Interviewer: The target is the flagellar protein FliL from unclassified Acidobacteriota.

Target sequence: MSTPELQPVAGKARGKGLMILLLVVGLAGGGGGAYWWVSRTAGVAAAPREIPLSERGLVPFEPFMVNLADGAGNRFLKVNLQLVLEDARSAEKVLTTPVVVSRMRSEILELLTEQTAGALVTPEGKSALKTAIADRLEPVLSGGKVVDVLFSEFVVQF

Starting binder: GEGIFNMTVDEFLAMSDEEKDRVVEAFLEFNFGDPEEYRRMSPEEKEEYRRFMERILEAEARAAA

Structure prediction before any mutation:
């Protein structure tokens, strides 16, 4: 499959459009607006940066397909999830340590098989599951912190 | 069933920016319950999330291989 096709996009407003908009607003406000705009831009440029999304670590797993704890037969969950770790180094360390990945997968499987279809279709049940996953996996991670658990596929079959 | 169905990297990359934004919005709504933050984002921030979605799908594909 091909890599993402980058098309030259003349006029795309990313970054430059925002700066132009702020400049226009500042000029419309007179000298005070220009001063305010420059002061905000300068301050932002000097501030410490948060870790950008591009630098967050991702730990993917093979899809999970489990029978749920319901007593009514073929209730089933298919889920693709990823851990979001604080940085890419933490994720790389985990991904190059297969025994840790296997332990994490086992912990996640245990939690998923304890769920019911009714719980998983609610926002509260999904949030609780994410919290439980993070809590179970942080002790398994050596120095990595779980920032989030994201579902990219989550299908509950009744 | 309920939830977000799996999507390949190639399917996502073939979408227009508007289509990609709908996917990212649905992803964030599913995971966090409130897509309004995404709607308020600058064009640059939205592009960051589109690229983040690409990374997620690429990582998922590698794990399945």
């Amino acid at each position: 499959m091909s890599t993402p096709e980058l098309q030259p996009v003349a006029g795309k407003a990313r970054g430059k459009g925002l700066m132009i908009l702020l400049l226009v607003v500042g000029l419309a406000g007179g000298g005070g607006g220009a001063y305010w705009w420059v002061s905000r831009t300068a301050g932002v440029a000097a501030a410490p940066r948060e870790i950008p999304l591009s630098e967050r670590g991702l730990v993917p797993f093979e899809p999970f397909m489990v029978n749920l704890a319901d007593g009514a037969g073929n209730r089933f969950l298919k889920v693709n999830l990823q851990l979001v770790l604080e940085d890419a180094r933490s994720a790389e360390k985990v991904l190059t340590t297969p025994v840790v990945v296997s332990r994490m997968r086992s912990e996640i499987l245990e939690l998923l098989t304890e769920q019911t279809a009714g719980a998983l279709v609610t926002p509260e049940g999904k949030s609780a599951l994410k919290t439980a996953i993070a809590d179970r996996l942080e002790p398994v991670l050596s120095g990595g912190k779980v920032v989030d658990v994201l579902f990219s596929e989550f299908v509950v079959q009744f | 069933g309920e939830g977000i169905f799996n999507m390949t990297v190639d399917e996502f990359l073939a979408m227009s920016d508007e289509e990609k934004d709908r996917v990212v919005e649905a992803f964030l709504e599913f995971n966090f319950g409130d897509p309004e933050e995404y709607r308020r984002m600058s064009p640059e921030e939205k592009e960051e999330y589109r690229r983040f979605m690409e990374r997620i799908l690429e990582a998922e594909a590698r794990a399945a291989a």

Designer: All structures and binding effects here are predictions from modelled interfaces, not measurements.

Interviewer: In the first trial, is the binder swap I4→V a predicted upgrade or downgrade?

Designer: Neither; a sideways move. I4 rests against target S152 and shares a backbone hydrogen bond with target F154. The binder repositions, the shorter valine only grazes target S152 and E153, and binder F5 picks up contact with S152, which may compensate. The starting design remains the parent sequence, the best so far.

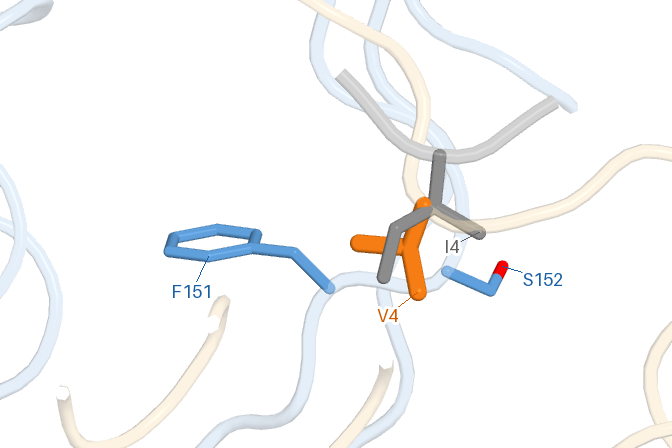
I4→V near target F151 and S152, with the old side chain gray, the new one orange and target residues blue. Here and below, any dashes link polar atoms that lie close in one sampled model; the description keeps to bonds found in a majority of the models.

Interviewer: Is predicted binding gained or reduced with N31→W?

Designer: Greatly reduced. Binder N31 hydrogen-bonds to target K130 and the backbone of F151, and lies against L150. Tryptophan probably cannot fit its large ring there or reproduce the amide's bonds, and the variant has no reliable placement on the target.

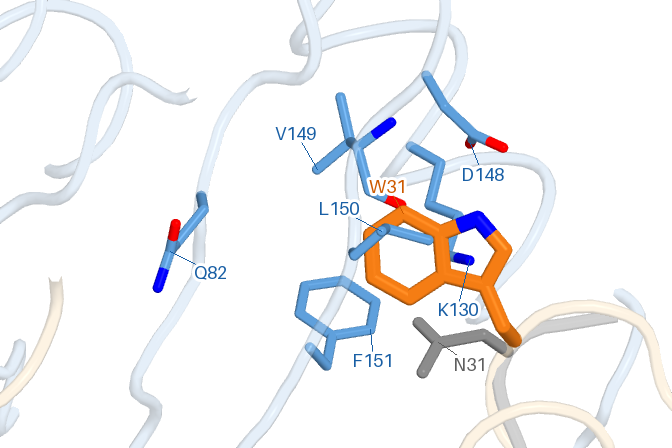
N31→W overlaid on the parent's pose, near target K130, L150 and F151.

Interviewer: Does F5→L + Y49→R weaken or strengthen the modelled grip?

Designer: Strengthens it. As the binder resettles, loop position 5 trades contact with target V155 for contact and a backbone hydrogen bond with S152. In the binder's fourth helix, arginine leans on target L53 as tyrosine does. The new backbone pairing may help, but neither swap can take the credit alone. Both enter the parent sequence.

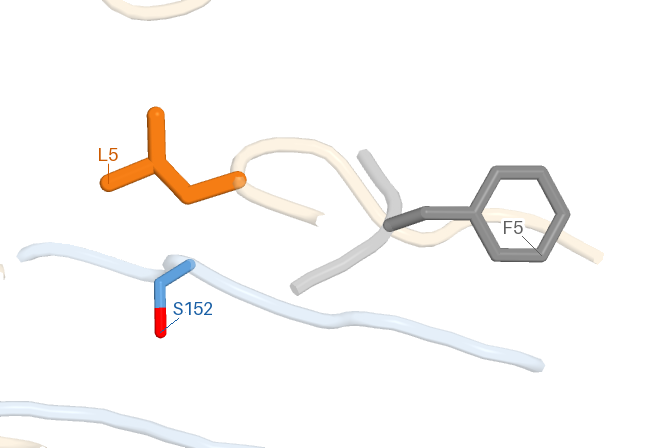
F5→L beside target S152.

Interviewer: Characterise the predicted effect of N31→D.

Designer: Very unfavourable, with no dependable bound arrangement. Aspartate is about the size of asparagine and might seem suited to target K130. However, it lacks the amide's hydrogen-bond donor, the likely link to the target's F151 backbone, and would put a charge beside greasy L150.

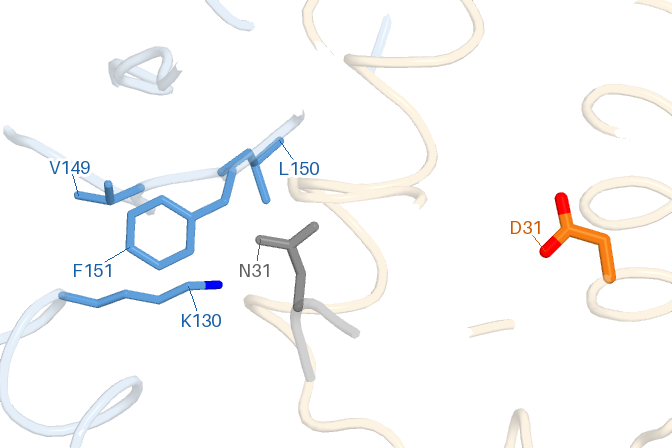
N31→D overlaid on the parent's pose, near target K130, L150 and F151.

Interviewer: Does E36→D enhance predicted binding?

Designer: No, it is essentially unaltered, although the binder moves. Neither side chain at this site in its third helix keeps contact with the target, so shortening it while preserving the charge probably matters little. The parent keeps E36.

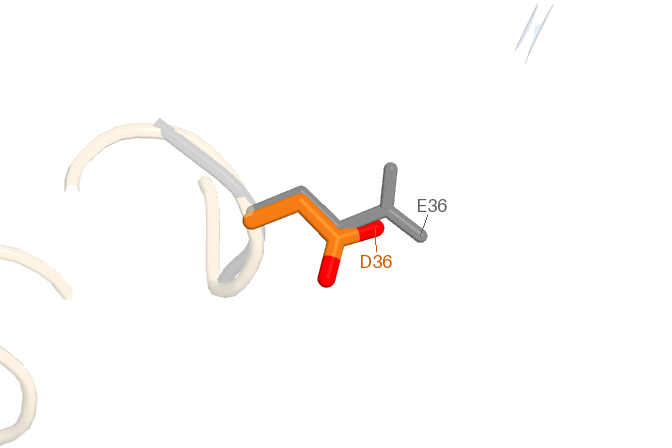
E36→D, with no target residue near enough to show.

Interviewer: Is R49→Q an expected upgrade or downgrade?

Designer: A downgrade. Binder R49 lies against target L53, while glutamine makes no lasting contact. The binder shifts and its A59 meets target L58, but that seems not to compensate. Tyrosine and arginine both reach L53, so glutamine may simply be too short.

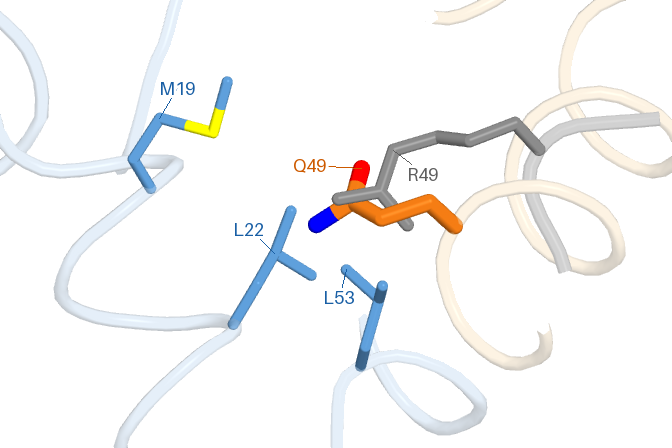
R49→Q with target M19, L22 and L53.

Interviewer: Is modelled binding gained or reduced with G33→S?

Designer: Gained, though neither residue at this binder loop position holds on to the target. In the altered pose, binder F30 exchanges target K126 for S152 and E153, and binder N31 settles against F151. Binder L5 loses its backbone bond to target S152, and binder F32 leaves D148. Serine is less flexible than glycine and may shape the loop to seat its neighbours better. It joins the parent sequence.

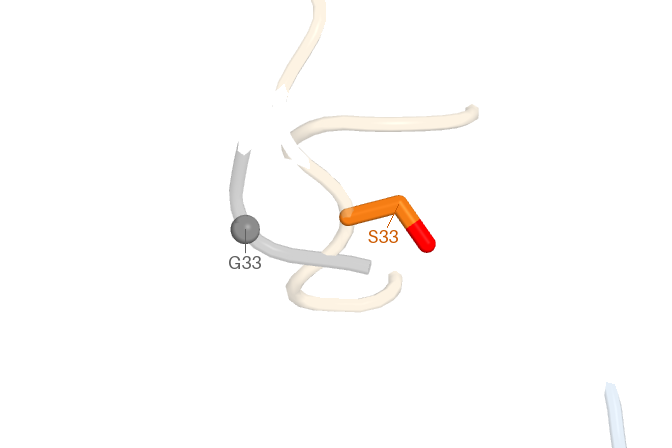
G33→S, with no target residue near enough to show.

Interviewer: Would E2→K be expected to weaken or strengthen the grip?

Designer: Weaken it considerably. Binder E2 only brushes target E153 and V155, and lysine engages neither, despite being opposite in charge to E153. The binder moves, parting its F27 from target S152 and its A63 from F61, and breaking its E60 hydrogen bond to N80. The local contacts don't explain such widespread changes.

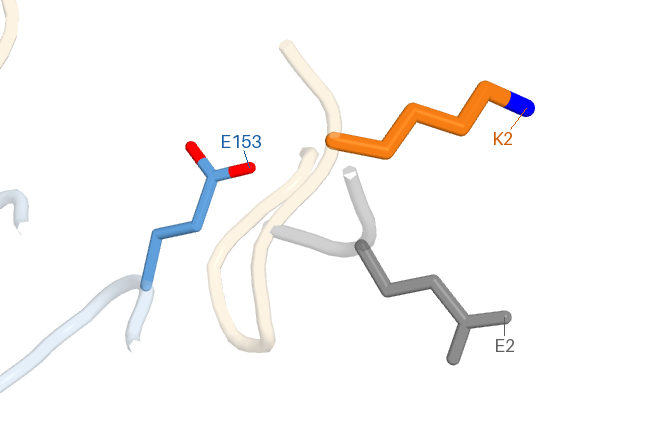
E2→K near target E153.

Interviewer: How would you characterise A59→K in the predictions?

Designer: Strongly unfavourable. Binder A59 nestles against target L58 and P60, and lysine keeps neither contact. The displaced binder gains contacts with target K126 and L150, but its I4 and F30 come away from S152. A long, charged side chain probably doesn't suit this close, nonpolar fit.

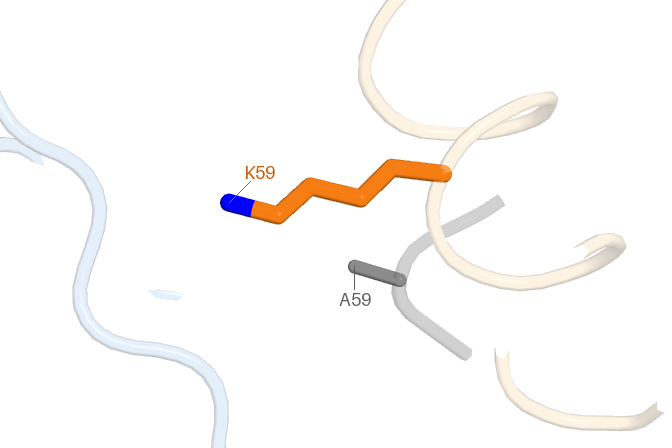
A59→K, with no target residue near enough to show.

Interviewer: Does F30→I enhance modelled binding?

Designer: No, it reduces it. The ring of binder F30 spans the target strand from F151 to F154, while isoleucine reaches only F151 and S152. Backbone hydrogen bonds from binder I4 to target S152 and binder N31 to target K130 also go, despite some new contacts along the fourth helix. Being hydrophobic appears insufficient without the ring's breadth.

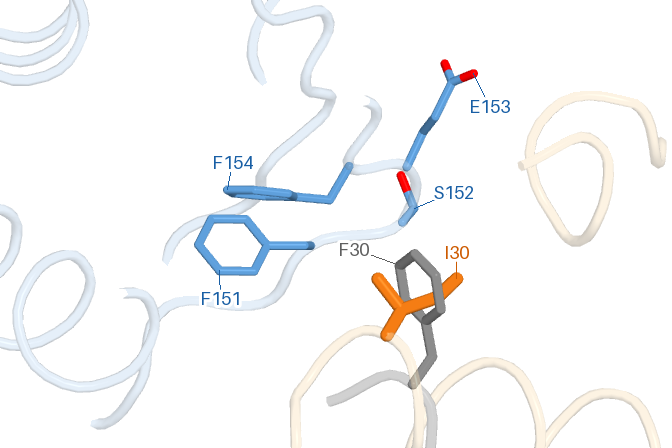
F30→I against target F151, S152, E153 and F154.

Interviewer: Is F30→V a predicted upgrade or downgrade?

Designer: A large downgrade, with no convincing docked position. Valine is smaller than isoleucine and presumably covers even less of the target's F151 to F154 stretch. Both also branch close to the backbone, which may disfavour the binder's second helix.

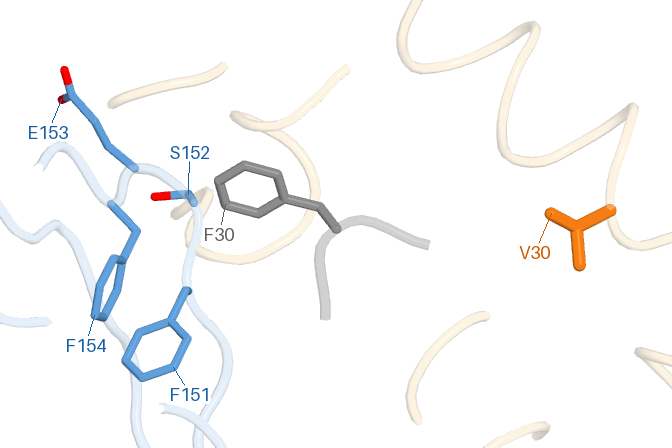
F30→V overlaid on the parent's pose, beside target F151 through F154.

Interviewer: Is expected binding gained or reduced with N31→F?

Designer: Sharply reduced, and the complex cannot be modelled with confidence. Phenylalanine might seem a match for target L150 and F151, but its ring cannot hydrogen-bond to K130 or the F151 backbone. Taken with tryptophan and aspartate, this suggests the site needs a small, neutral group that both donates and accepts hydrogen bonds.

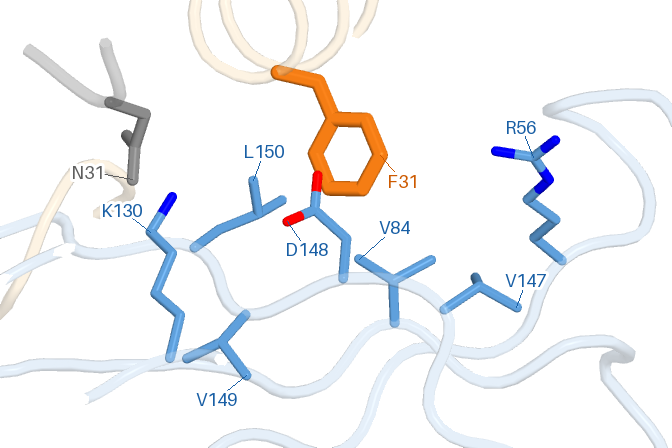
N31→F overlaid on the parent's pose, near target V84, K130 and L150.

Interviewer: Does F27→W + F32→Y weaken or strengthen the predicted hold?

Designer: Weakens it. Binder position 27 keeps target L150 but trades S152 for a hydrogen bond to the F151 backbone. Position 32 leaves target P123 and K126 for L150 and D148, hydrogen-bonding to the latter. Meanwhile, binder F30 loses target S152 and E153. The new bonds may not repay the disturbed packing, though neither swap can be singled out.

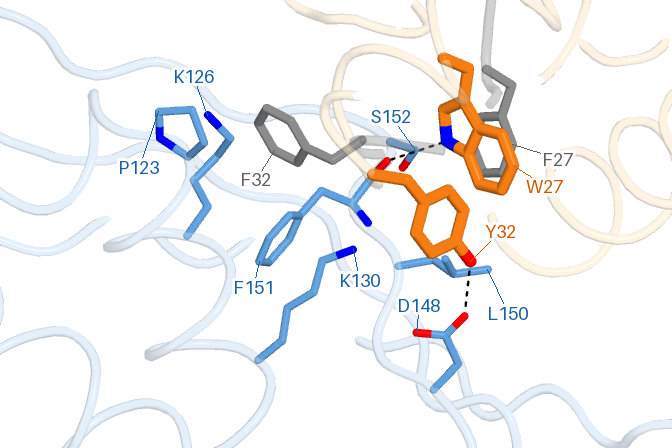
F27→W + F32→Y among target P123, K126, D148, L150, F151 and S152.

Interviewer: Characterise the computed effect of G3→V.

Designer: Binding suffers badly. Binder G3 skims target S152 and E153, and valine adds only a faint touch on F154. The binder shifts, its R55 gaining target L58 and its F30 losing E153. The loop may need glycine's flexibility, but the contacts hardly explain so large a drop.

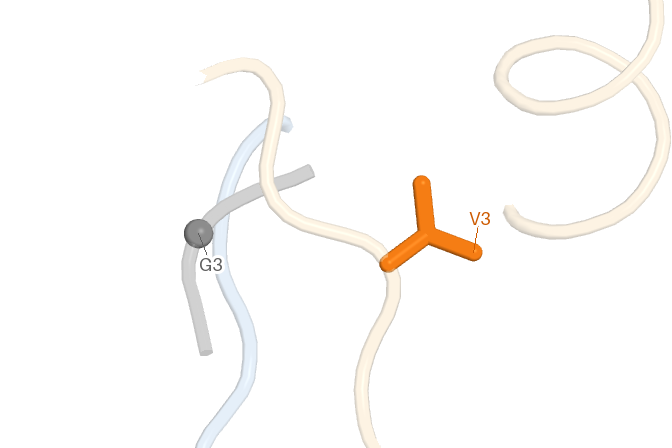
G3→V, with no target residue near enough to show.

Interviewer: Is A63→D expected to enhance binding?

Designer: No, it reduces binding substantially. Binder A63 sits against target P60 and F61. Aspartate keeps both and adds contact with E62, including a hydrogen bond to its backbone, while binder I56 loses target L58. Placing a negative charge beside acidic E62 and a nonpolar patch may cost more than the bond returns.

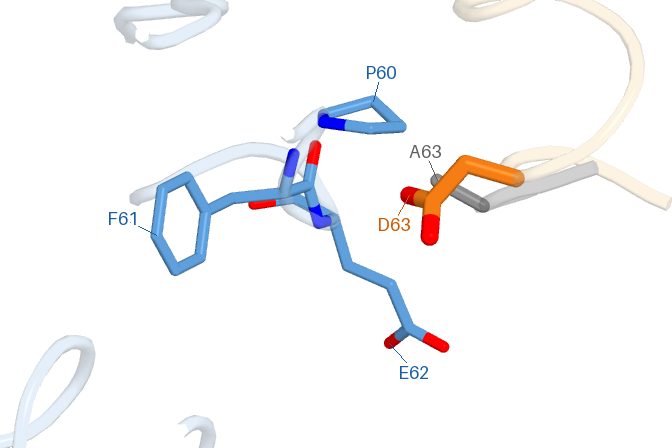
A63→D beside target P60, F61 and E62.

Interviewer: Is E48→D + R49→K a modelled upgrade or downgrade?

Designer: A steep downgrade, although both charges are preserved. Binder E48 touches target L53 and hydrogen-bonds to its backbone. Aspartate does the same, adding contact with P52 and hydrogen bonds to S54, and lysine still touches L53. However, binder I56 loses target L58 and L150. The shorter side chains may draw the helix away from that hydrophobic seat, but their separate effects are unknown.

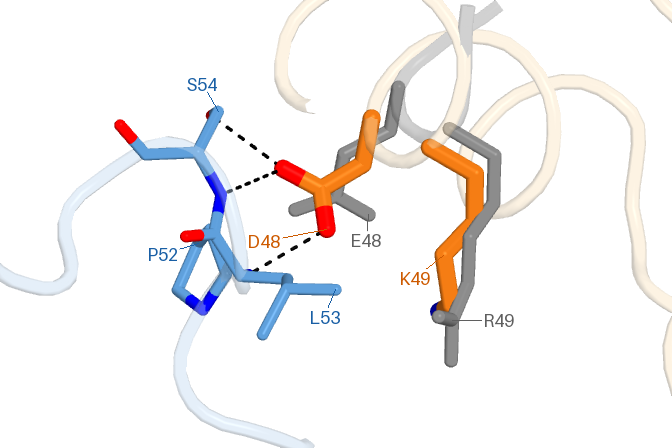
E48→D + R49→K beside target P52, L53 and S54.

Interviewer: Is predicted binding gained or reduced with F52→S?

Designer: Heavily reduced, leaving no trustworthy bound structure. Binder F52 lies against a hydrophobic patch made of target L53, L58 and V84. Small, polar serine would leave that patch uncovered, probably removing an anchor for the fourth helix.

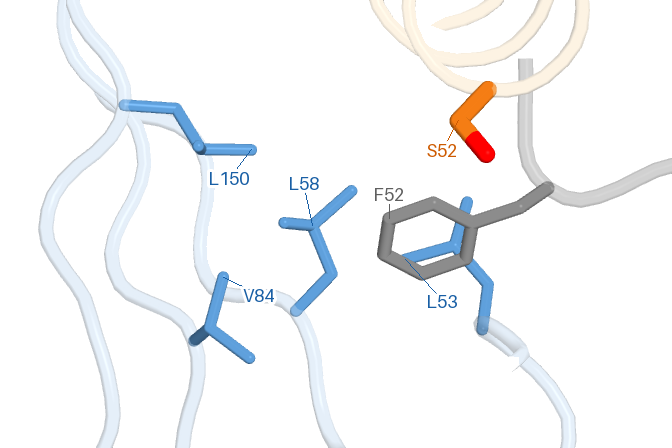
F52→S overlaid near target L53, L58, V84 and L150.

Interviewer: Which design comes out best overall?

Designer: The one carrying F5→L + G33→S + Y49→R. It is predicted to bind far better than the starting design, with a confidently modelled interface.

Final binder: GEGILNMTVDEFLAMSDEEKDRVVEAFLEFNFSDPEEYRRMSPEEKEERRRFMERILEAEARAAA

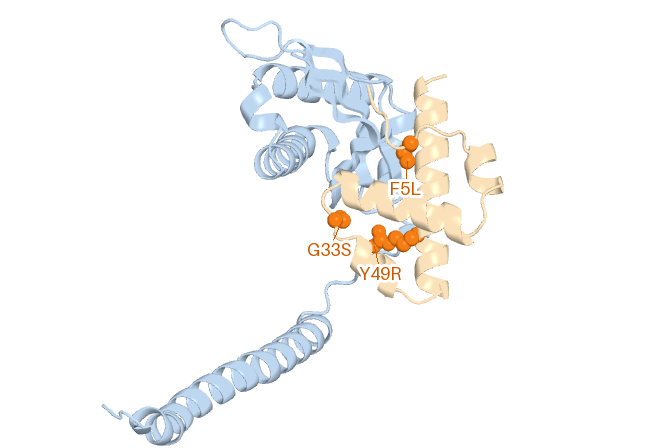
The final complex, with the target pale blue, the binder pale orange and side chains differing from the start as orange spheres.

Interviewer: What does this target want from a binder?

Designer: The predictions favour coverage of two areas. Along the target strand from L150 to F154, they prefer a broad aromatic ring at binder position 30 and asparagine at 31, linking target K130 to the F151 backbone. Binder I4 pairs with the backbone of target S152, with L5 alongside, while phenylalanines at 27 and 32 fare better than the W27 and Y32 pair. Just outside the contact area, the binder's loops do best with E2, G3 and S33.

Around target L53, L58 and P60, the predictions favour a large hydrophobe at binder position 52, a side chain at 49 long enough to reach L53, and small, nonpolar residues at 59 and 63. Binder I56 adds hydrophobic contact, and E48, R55 and E60 supply hydrogen bonds, though the last two and I56 are never varied.

The things to avoid are shrinking binder F30 or F52, putting a ring or an acid at 31, and charging the small sites at 59 and 63. Extra hydrogen bonds are no guarantee either, since several variants that add them while losing existing packing are predicted to bind worse.